# Reading mutations in an antibody Fv against a phage protein

The target is an HK97 gp10 family phage protein from Actinomycetes.

Target sequence: MPTYETLPRFAADLDRLTLEQRRKFRQTVAAFVEDLRAGGRFRAGLRVKRVQRATGIYELTWSMGTGPAGRATWQYGPARRPDTPHVIWRRIGTHDILTGP

Starting Fv, with VH and VL each numbered sequentially: VH: QVQLVQSGAEVKKPGASVKVSCKASGYTIAYHEMNWMRQAPGQGLEWMGWIDPQQDSITYADKFQGRVTFTLDTSISTAYMELSRLRSDDTAVYYCARPSAPGQPQLAYWGQGTLVTVSS VL: DVVMTQSPLSLPVTLGQPASISCRSSQSVLSDSGLSYLHWYLQKPGQSPQLLIYLASYRASGVPDRFSGSGSGTDFTLKISRVEAEDVGVYYCMQALQLPFTFGQGTKLEIK

The predicted pose of the binder on its target:
């Protein structure tokens, strides 16, 4: 099972989301974790992409229902368990987080 | 088990081209970047660039821009590096390598190396 | 390009004694997540490089605990607490924060 941690900025970003938006993120994370366990073969619907000019940083995109799509930025971190992926969640919000990913 | 097996040694004349293959097994080549390095005899390692099939992008180190081409053939799980207009200082062992996970720069899986000798 | 400078370039060591290798970068390789993008590889004679330490201080899978890495930003150290015969080879540091990725010149460890 993959492990994770969050940067302090991610916690602050998350606090700005509504409960429904957080629920949609948790659903997205479930799919993300499933694909991460399969060796990082992410399904197209997650729209996993490198962040331009930020080596090692990726974005993840999903529908928030109404309004702009949700986005989160993340990176791999040092393993906390042998041979197990570790994720550092950096930002969550909409497109505007990409100015400071 | 992730394994990278490269093509055999090559001897080339100056001005020719060489195409080194790197056959992957134990994972799906279309989902991970493939890095290329070289090491001249008795010298250190030099990163040549990568091909990232998930992002549909290629990055060449500036030193090789215009002379090197990276390609993938996903149907046979093989990455290729082609270096053109060879000179004697291109004599080196060429390596393919994959990171431990997509987007991580630590190169955990290496091919066995391919010696390319450029001599008149 | 970030220049990586290793010292010493040649390191003869008595079997069972400690060894220490330094790596300095011309620019900081510390990311804004607090991780230094500095990796150590060992190339044993006639073999491909193998990953020892990643992100300055984390041992790769299967690497003995006699290997340790430390440092942050620009100054890094690889230590071997007790050198064994299988530790012979050339050690490389590599930075991976900025493209192109760059390696140090190598440190050849030999048993004297």
């Amino acid at each position: 099972m993959p492990t994770y941690e969050t940067l302090p900025r991610f916690a602050a970003d998350l606090d700005r989301l509504t409960l429904e938006q957080r629920r949609k993120f948790r659903q997205t994370v479930a799919a993300f974790v499933e694909d991460l366990r399969a060796g990082g073969r992410f399904r197209a619907g997650l729209r996993v992409k490198r962040v331009q000019r930020a080596t090692g940083i990726y974005e993840l995109t999903w529908s928030m229902g109404t309004g702009p799509a949700g986005r989160a930025t993340w990176q791999y971190g040092p393993a906390r368990r042998p041979d197990t992926p570790h994720v550092i969640w950096r930002r969550i919000g909409t497109h505007d987080i990409l100015t400071g990913p | 088990q992730v394994q990278l097996v490269q093509s055999g040694a090559e001897v080339k004349k100056p001005g020719a081209s060489v195409k080194v293959s790197c056959k992957a097994s134990g994972y799906t080549i279309a989902y991970h970047e493939m890095n290329w390095m070289r090491q001249a005899p008795g010298q250190g390692l030099e990163w040549m660039g990568w091909i990232d099939p998930q992002q549909d992008s290629i990055t060449y180190a500036d030193k090789f821009q215009g002379r090197v081409t990276f390609t993938l053939d996903t149907s046979i799980s093989t990455a290729y590096m082609e270096l053109s207009r060879l000179r004697s200082d291109d004599t080196a062992v060429y390596y393919c390598a994959r990171p431990s996970a997509p987007g991580q720069p630590q190169l955990a899986y290496w091919g066995q190396g391919t010696l390319v000798t450029v001599s008149s | 390009d970030v220049v990586m400078t290793q010292s010493p370039l040649s390191l003869p060591v008595t079997l069972g004694q400690p060894a220490s290798i330094s790596c300095r970068s011309s620019q900081s390789v510390l990311s804004d997540s607090g991780l230094s993008y500095l990796h150590w590889y060992l190339q044993k004679p006639g073999q491909s490089p193998q990953l020892l330490i990643y992100l300055a201080s984390y041992r790769a899978s299967g690497v003995p605990d006699r290997f340790s890495g430390s440092g942050s930003g620009t100054d890094f150290t690889l230590k071997i607490s007790r050198v064994e015969a299988e530790d012979v080879g050339v050690y490389y540091c590599m930075q991976a924060l900025q493209l192109p990725f760059t390696f140090g010149q190598g440190t050849k460890l030999e048993i004297k």

Nothing here comes from measurement; every structure and every effect on binding is predicted.

## 1. VL p.Leu35Ser

Q: VL Leu35, in CDR-L1, rests against target Pro78. Is predicted binding enhanced by p.Leu35Ser?

A: No, it is greatly diminished, and the starting Fv remains the working design. The variant cannot be placed reliably on the target. Small, polar serine probably fails to cover the proline ring as leucine does.

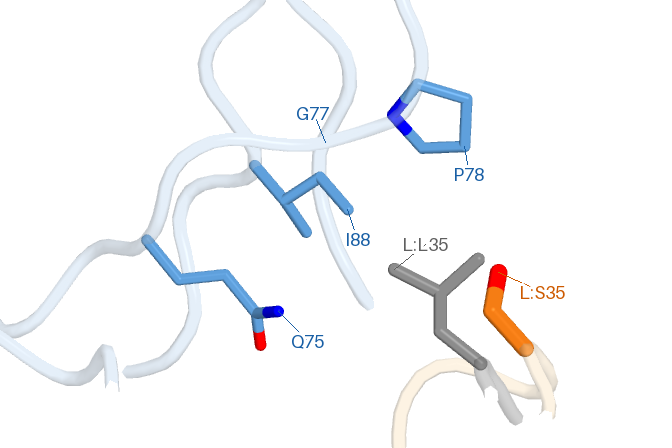
VL p.Leu35Ser, with the old side chain gray, the new one orange, and target Gln75, Gly77, Pro78 and Ile88 blue. The close-ups each come from a single predicted structure, whose polar contacts are dashed; the description keeps to bonds found in a majority of the models.

## 2. VH p.Thr28Leu and p.Tyr31Lys, VL p.Tyr54Met

Q: In CDR-H1, VH Thr28 has no stable contact and VH Tyr31 lies against target Arg41. Framework VL Tyr54 touches target Pro78 and hydrogen-bonds to the Ala79 backbone. What do these three mutations do to the modelled strength of the complex?

A: They weaken it severely and are dropped. No trustworthy binding geometry emerges. Lysine may repel the arginine, and methionine lacks tyrosine's hydroxyl, but the effects cannot be separated.

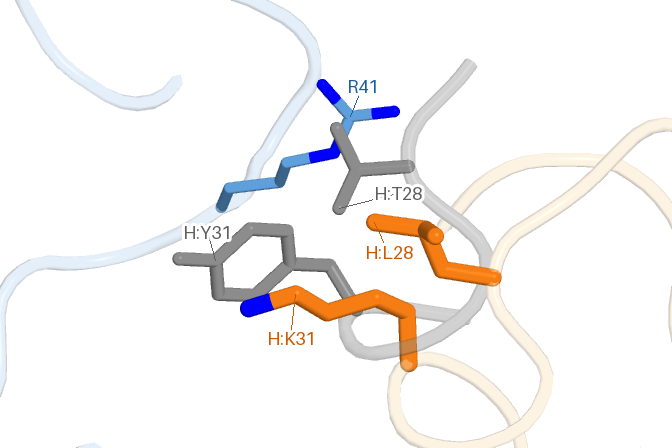
VH p.Tyr31Lys and p.Thr28Leu, shown with target Arg41.

## 3. VH p.Glu33Pro and p.Pro102Ala, VL p.Tyr58Leu

Q: VH Glu33 (CDR-H1) forms a salt bridge with target Arg50, VH Pro102 (CDR-H3) grazes target Gly39, Tyr58 and Tyr76, and VL Tyr58 (CDR-L2) leans on target Pro78. Could you tell me how predicted binding shifts, if at all, with this variant?

A: It shifts sharply downward, so the working design stands. The new contacts are uncertain. Losing a charge partner for target Arg50 is one plausible cause among the three changes.

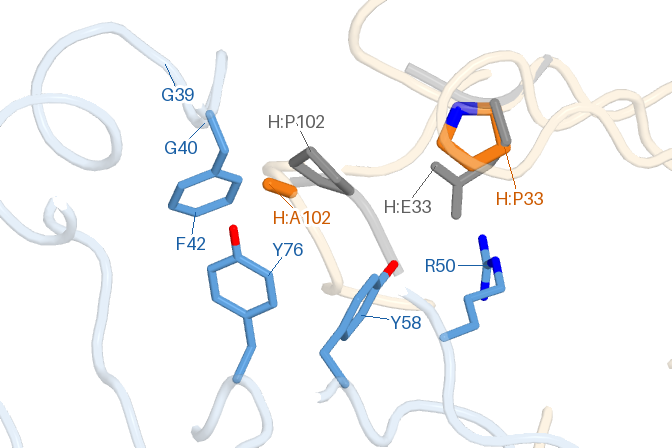
VH p.Pro102Ala and p.Glu33Pro, overlaid on the earlier design's pose, with target Gly39, Arg50, Tyr58 and Tyr76.

## 4. VH p.Gln55Trp

Q: VH Gln55, in CDR-H2, hydrogen-bonds to the backbone of target Val48 and Arg50 and lies along Lys49 and Arg50. Is p.Gln55Trp likely to make the binder stickier?

A: No, it is predicted to be far less sticky and is set aside. Its position on the target is unresolved. Glutamine's slim amide suits an exposed backbone, where a bulky indole may fit poorly.

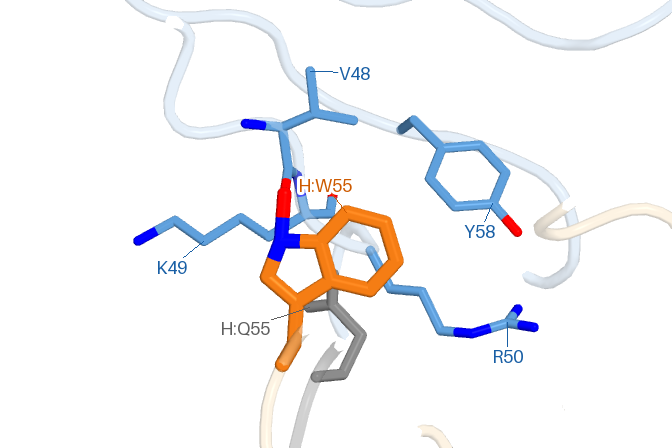
VH p.Gln55Trp with target Val48, Lys49, Arg50 and Tyr58.

## 5. VH p.His32Asn and p.Gln104Val, VL p.Tyr54Val

Q: VH His32 (CDR-H1) makes no lasting contact, VH Gln104 (CDR-H3) meets target Tyr76, and VL Tyr54 holds target Pro78 and the Ala79 backbone. Were the binder to carry these mutations, how would it fare?

A: It is expected to fare worse than the working design, which stays. No dependable arrangement is found. Valine cannot supply tyrosine's reach or side-chain hydrogen bond, although either VH mutation could also contribute.

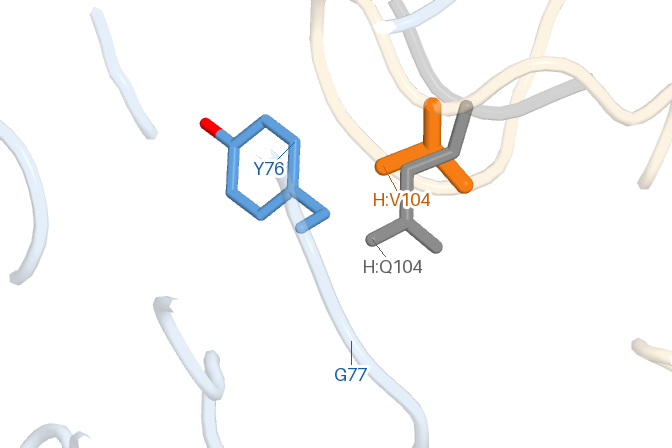
VH p.Gln104Val with target Tyr76 and Gly77.

## 6. VH p.Tyr31Asp and p.Glu33Asp, VL p.Ala96Val

Q: VH Tyr31 lies against target Arg41, VH Glu33 pairs with target Arg50, and VL Ala96 (CDR-L3) brushes target Thr55. My colleague wonders whether this variant binds more poorly or more strongly than the working design. What is your opinion?

A: It is predicted to bind more strongly, and all three mutations are carried forward. VH Asp31 forms a salt bridge with target Arg41, VH Asp33 keeps the one with Arg50, and VL Val96 still only brushes Thr55. Elsewhere, VL Asp32 gains a bridge to target Arg9. Acids suit this arginine-rich surface, but no single mutation can take the credit.

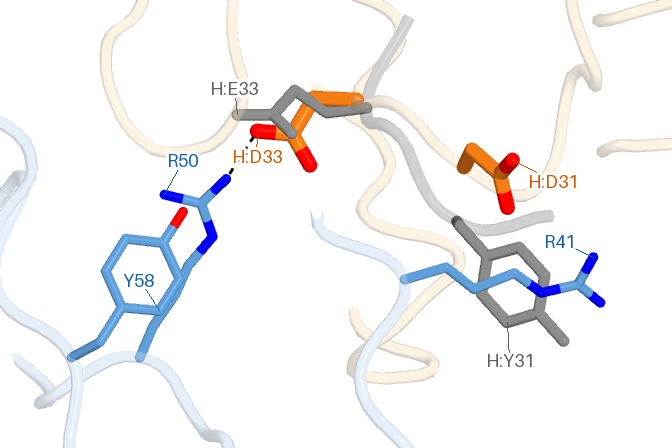
VH p.Tyr31Asp and p.Glu33Asp with target Arg41, Arg50 and Tyr58.

## 7. VH p.Trp50Glu

Q: VH Trp50, in CDR-H2, presses against target Arg50. Is computed binding enhanced by p.Trp50Glu?

A: No, it is diminished, and tryptophan stays. Glutamate makes a salt bridge with target Arg50, while VL Asp32 loses its bridge to target Arg9. Since VH Asp33 and Asp52 already pair with target Arg50, another acid probably offers less than a broad aromatic face.

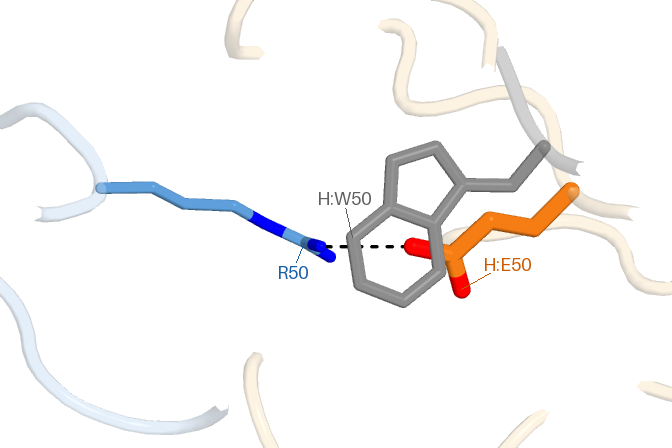
VH p.Trp50Glu with target Arg50.

## 8. VH p.Gln104Trp, VL p.Asp32Gln and p.Tyr58Trp

Q: VH Gln104 meets target Tyr76, VL Asp32 (CDR-L1) pairs with target Arg9 and Arg90, and VL Tyr58 touches target Pro78. What do these mutations do to the predicted strength of the complex?

A: They weaken it greatly, and none is kept. The bound geometry is too uncertain to read. Glutamine cannot form salt bridges and the tryptophans may crowd the interface, but neither explanation is tested alone.

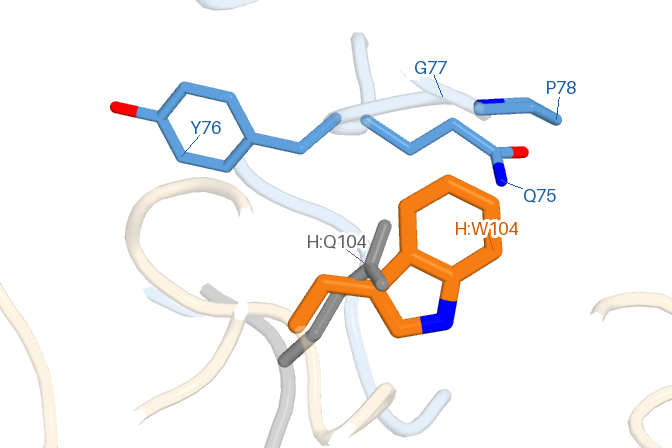
VH p.Gln104Trp with target Gln75, Tyr76, Gly77 and Pro78.

## 9. VH p.Ala101Phe

Q: VH Ala101, in CDR-H3, has no consistent contact with the target. Can you say how binding shifts, if at all, with p.Ala101Phe?

A: Predicted binding shifts upward, and the mutation joins the working design. The ring reaches target Tyr76, although VL Asp32 gives up its bridge to target Arg9. Phenylalanine probably buries surface that alanine is too short to cover.

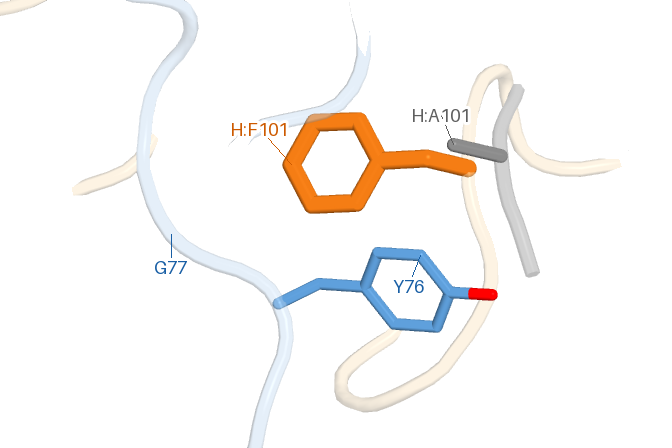
VH p.Ala101Phe with target Tyr76 and Gly77.

## 10. VL p.Leu35Asn

Q: VL Leu35 still rests on target Pro78. Is p.Leu35Asn likely to make the binder stickier?

A: No, it is expected to be less sticky, so leucine remains. Asparagine only skims target Pro78 and Ile88. Together with the serine result, this suggests that the site prefers a nonpolar side chain.

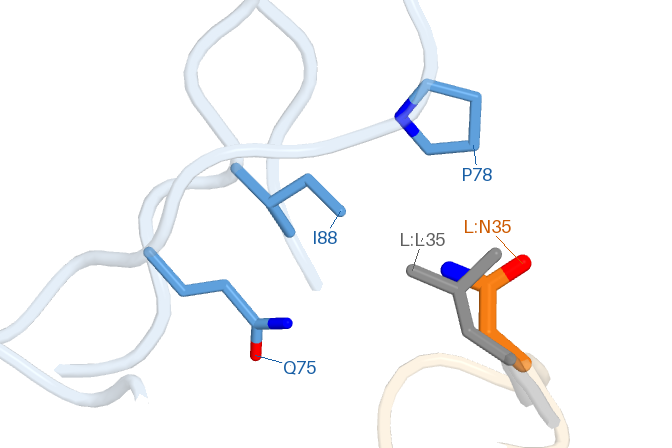
VL p.Leu35Asn with target Gln75, Pro78 and Ile88.

## 11. VH p.Gln104Asp, VL p.Ser31Asp and p.Ser33Asp

Q: VH Gln104 now lies against target Thr55 and Gly56, hydrogen-bonding to the Thr55 backbone. In CDR-L1, VL Ser31 has no regular partner and VL Ser33 hydrogen-bonds to target Gln75. Were all three aspartate, how would the binder fare?

A: It is predicted to fare far worse, leaving the working design unchanged. VH Asp104 scarcely reaches target Gly56. VL Asp33 keeps the bond to target Gln75 and touches Leu7. VL Asp31 bridges to target Arg90, but VL Asp32 loses that same partner. The added charge thus seems to relocate a salt bridge, and the clustered acids may repel one another.

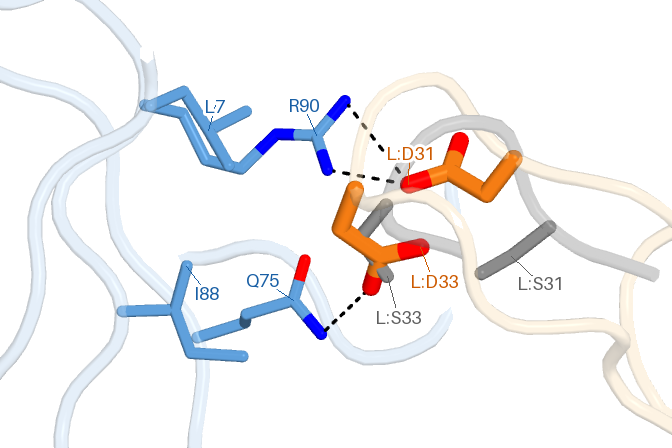
VL p.Ser33Asp and p.Ser31Asp with target Leu7, Gln75, Ile88 and Arg90.

## 12. VH p.Pro105Leu

Q: VH Pro105, in CDR-H3, makes no persistent target contact. A colleague asks whether p.Pro105Leu binds more poorly or more strongly than the working design. What would you say?

A: It is predicted to bind far more strongly and is adopted. Leucine settles against target Thr55, and VH Phe101 gains contacts with target Leu36, Gly39 and Gly40. Removing proline's backbone constraint may let the whole loop sit more snugly.

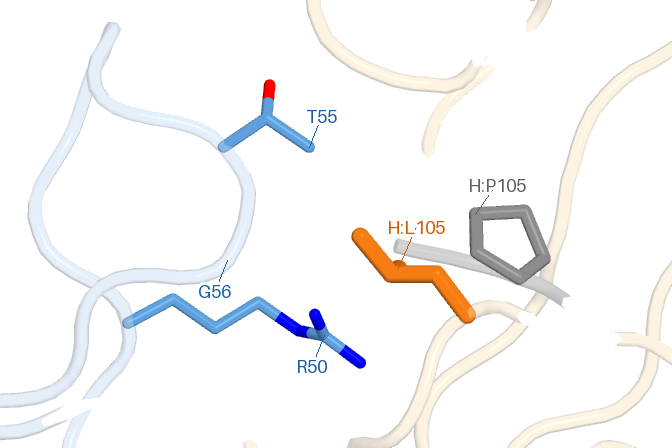
VH p.Pro105Leu with target Arg50, Thr55 and Gly56.

## 13. VL p.Tyr37Asn

Q: VL Tyr37, in CDR-L1, hydrogen-bonds to target Gln75. Is modelled binding enhanced by p.Tyr37Asn?

A: No, it is diminished, and tyrosine is retained. Asparagine finds no stable partner on the target. It can form hydrogen bonds but is probably too short to span this gap.

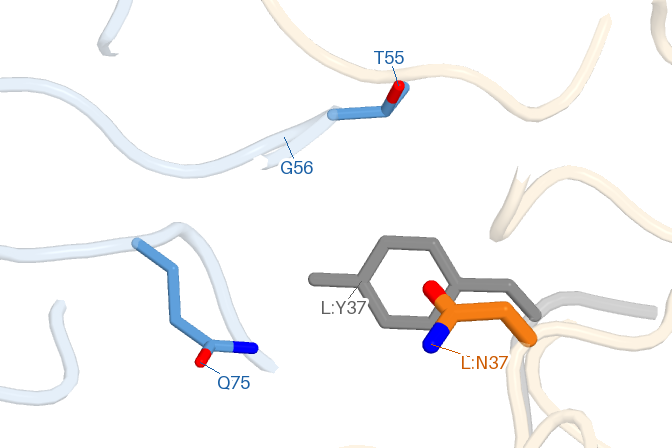
VL p.Tyr37Asn with target Thr55, Gly56 and Gln75.

## 14. VH p.Gly103Leu

Q: The backbone of VH Gly103, in CDR-H3, hydrogen-bonds to target Tyr58. What does p.Gly103Leu do to the computed strength of the complex?

A: It strengthens it and enters the working design. The backbone bond survives, and leucine nestles against target Phe42, Tyr58 and Trp74. VL Tyr37 also gains contact with target Gly56. The new side chain appears to fill an aromatic hollow that glycine leaves empty.

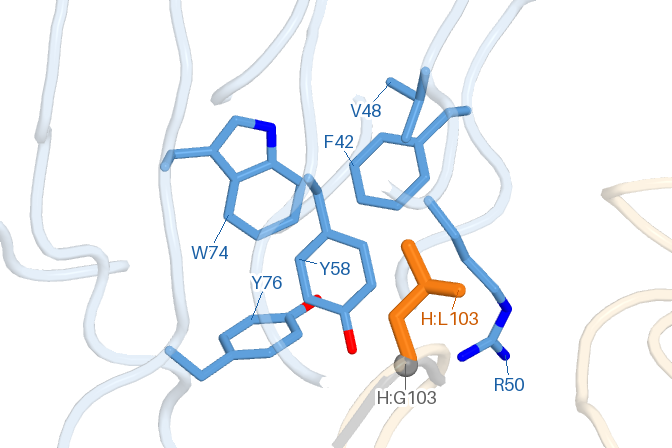
VH p.Gly103Leu with target Phe42, Val48, Arg50, Tyr58, Trp74 and Tyr76.

## 15. VH p.Gln54Ser, p.Phe101Gln and p.Gln104Pro

Q: VH Gln54 (CDR-H2) hydrogen-bonds to the backbone of target Gly40 and Phe42. VH Phe101 covers target Leu36, Gly39, Gly40, Tyr76 and Pro85, and VH Gln104 touches target Tyr76. Could you tell me how binding shifts, if at all, with this variant?

A: Predicted binding shifts steeply downward, and the variant is discarded. VH Ser54 and Gln101 hold no lasting contacts, while VH Pro104 meets target Thr55 and Gly56. VH Pro102 now rests on target Tyr76 instead of Gly40, and both it and VH Leu103 lose their backbone hydrogen bonds. Lost side-chain contacts and a reshaped loop probably share the blame.

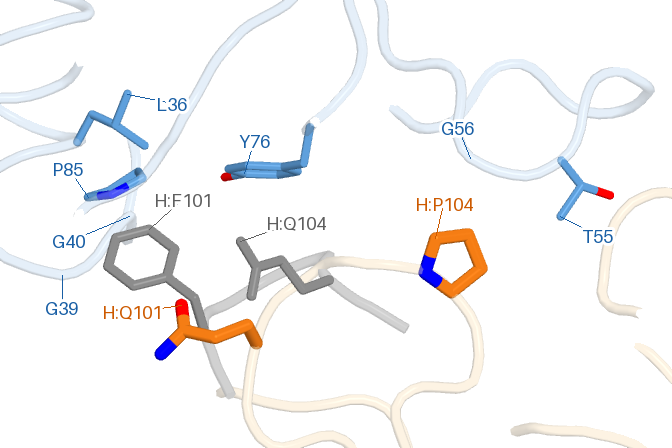
VH p.Phe101Gln and p.Gln104Pro with target Leu36, Gly39, Gly40, Thr55, Gly56, Tyr76 and Pro85.

## 16. VH p.Gln55Tyr

Q: VH Gln55 still bonds to the backbone of target Val48 and Arg50 and lies along Lys49 and Arg50. Is p.Gln55Tyr likely to make the binder stickier?

A: No, it is predicted to be much less sticky, so glutamine stays. Tyrosine touches target Val48 and Lys49 and bonds to their backbone, but lets go of Arg50. VH Gln54 loses its bond to target Gly40, and VH Phe101 leaves target Leu36 and Gly39. New contacts from VH Asp31 to target Gly40 and VH Phe101 to target Thr84 apparently fail to compensate. As with tryptophan, a large ring seems to fit poorly here.

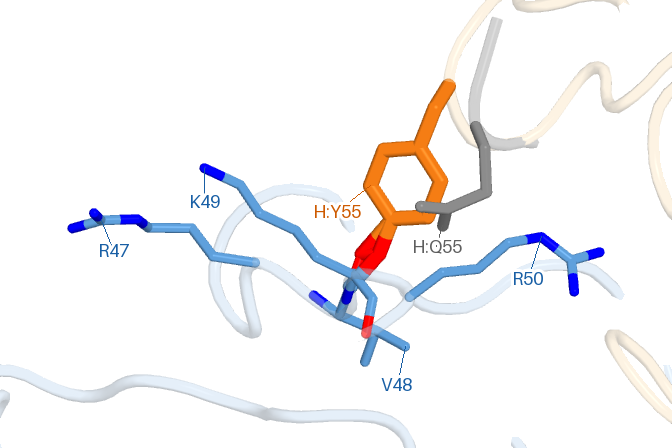
VH p.Gln55Tyr with target Arg47, Val48, Lys49 and Arg50.

## 17. VH p.Asp31Tyr

Q: VH Asp31 lies against target Arg41 and forms a salt bridge with it. Were the binder to carry p.Asp31Tyr, restoring the starting residue, how would it fare?

A: It is expected to be about on par with the working design, which keeps aspartate. Tyrosine touches and hydrogen-bonds to target Arg41, while VH Leu103 takes over from VH Gln55 in resting against target Arg50. Either residue seems to serve, so the salt bridge alone may not explain the gain in variant 6.

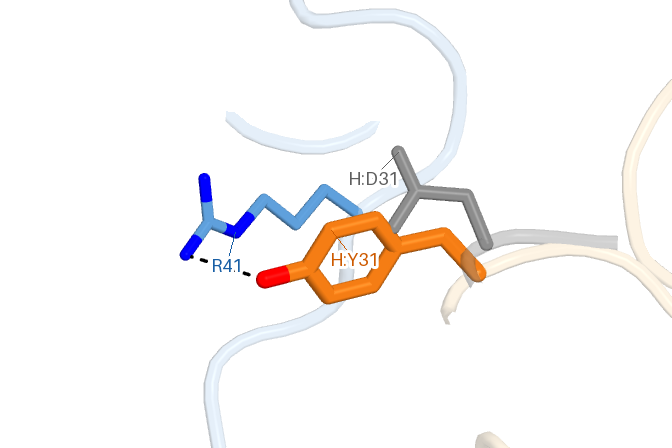
VH p.Asp31Tyr with target Arg41.

## The final design and what the target wants

The best design carries VH p.Tyr31Asp, p.Glu33Asp, p.Ala101Phe, p.Gly103Leu and p.Pro105Leu, plus VL p.Ala96Val. It is predicted to bind far better than the starting Fv, with a confidently modelled interface.

Final sequence: VH: QVQLVQSGAEVKKPGASVKVSCKASGYTIADHDMNWMRQAPGQGLEWMGWIDPQQDSITYADKFQGRVTFTLDTSISTAYMELSRLRSDDTAVYYCARPSFPLQLQLAYWGQGTLVTVSS VL: DVVMTQSPLSLPVTLGQPASISCRSSQSVLSDSGLSYLHWYLQKPGQSPQLLIYLASYRASGVPDRFSGSGSGTDFTLKISRVEAEDVGVYYCMQVLQLPFTFGQGTKLEIK

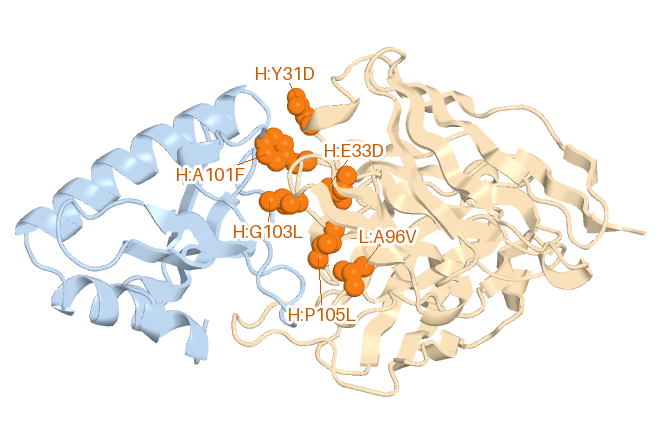
The whole final complex, with the target pale blue, the binder pale orange and side chains that differ from the start as orange spheres.

The predictions favor a hydrophobic CDR-H3, with VH Phe101 against target Tyr76 and Leu36, VH Leu103 among target Phe42, Tyr58 and Trp74, and VH Leu105 on target Thr55. Each helps when introduced as a single mutation.

Around target Arg50, they favor acids at VH positions 33 and 52, the aromatic face of VH Trp50, and slender VH Gln55 along the backbone. Target Arg41 accepts aspartate or tyrosine at VH position 31.

In VL, they favor nonpolar Leu35 on target Pro78 and the long reach of Tyr37 to target Gln75. VL Tyr54 and Tyr58 around that proline, VL Asp32 opposite target Arg90, and VH Gln54 also look worth keeping, though they are changed only in combinations.

The predictions disfavor small polar residues at VL positions 35 and 37, large aromatics at VH position 55, and an acid in place of VH Trp50. Less certainly, they also argue against crowding more acids around VL Asp32, where target Arg90 already has a partner.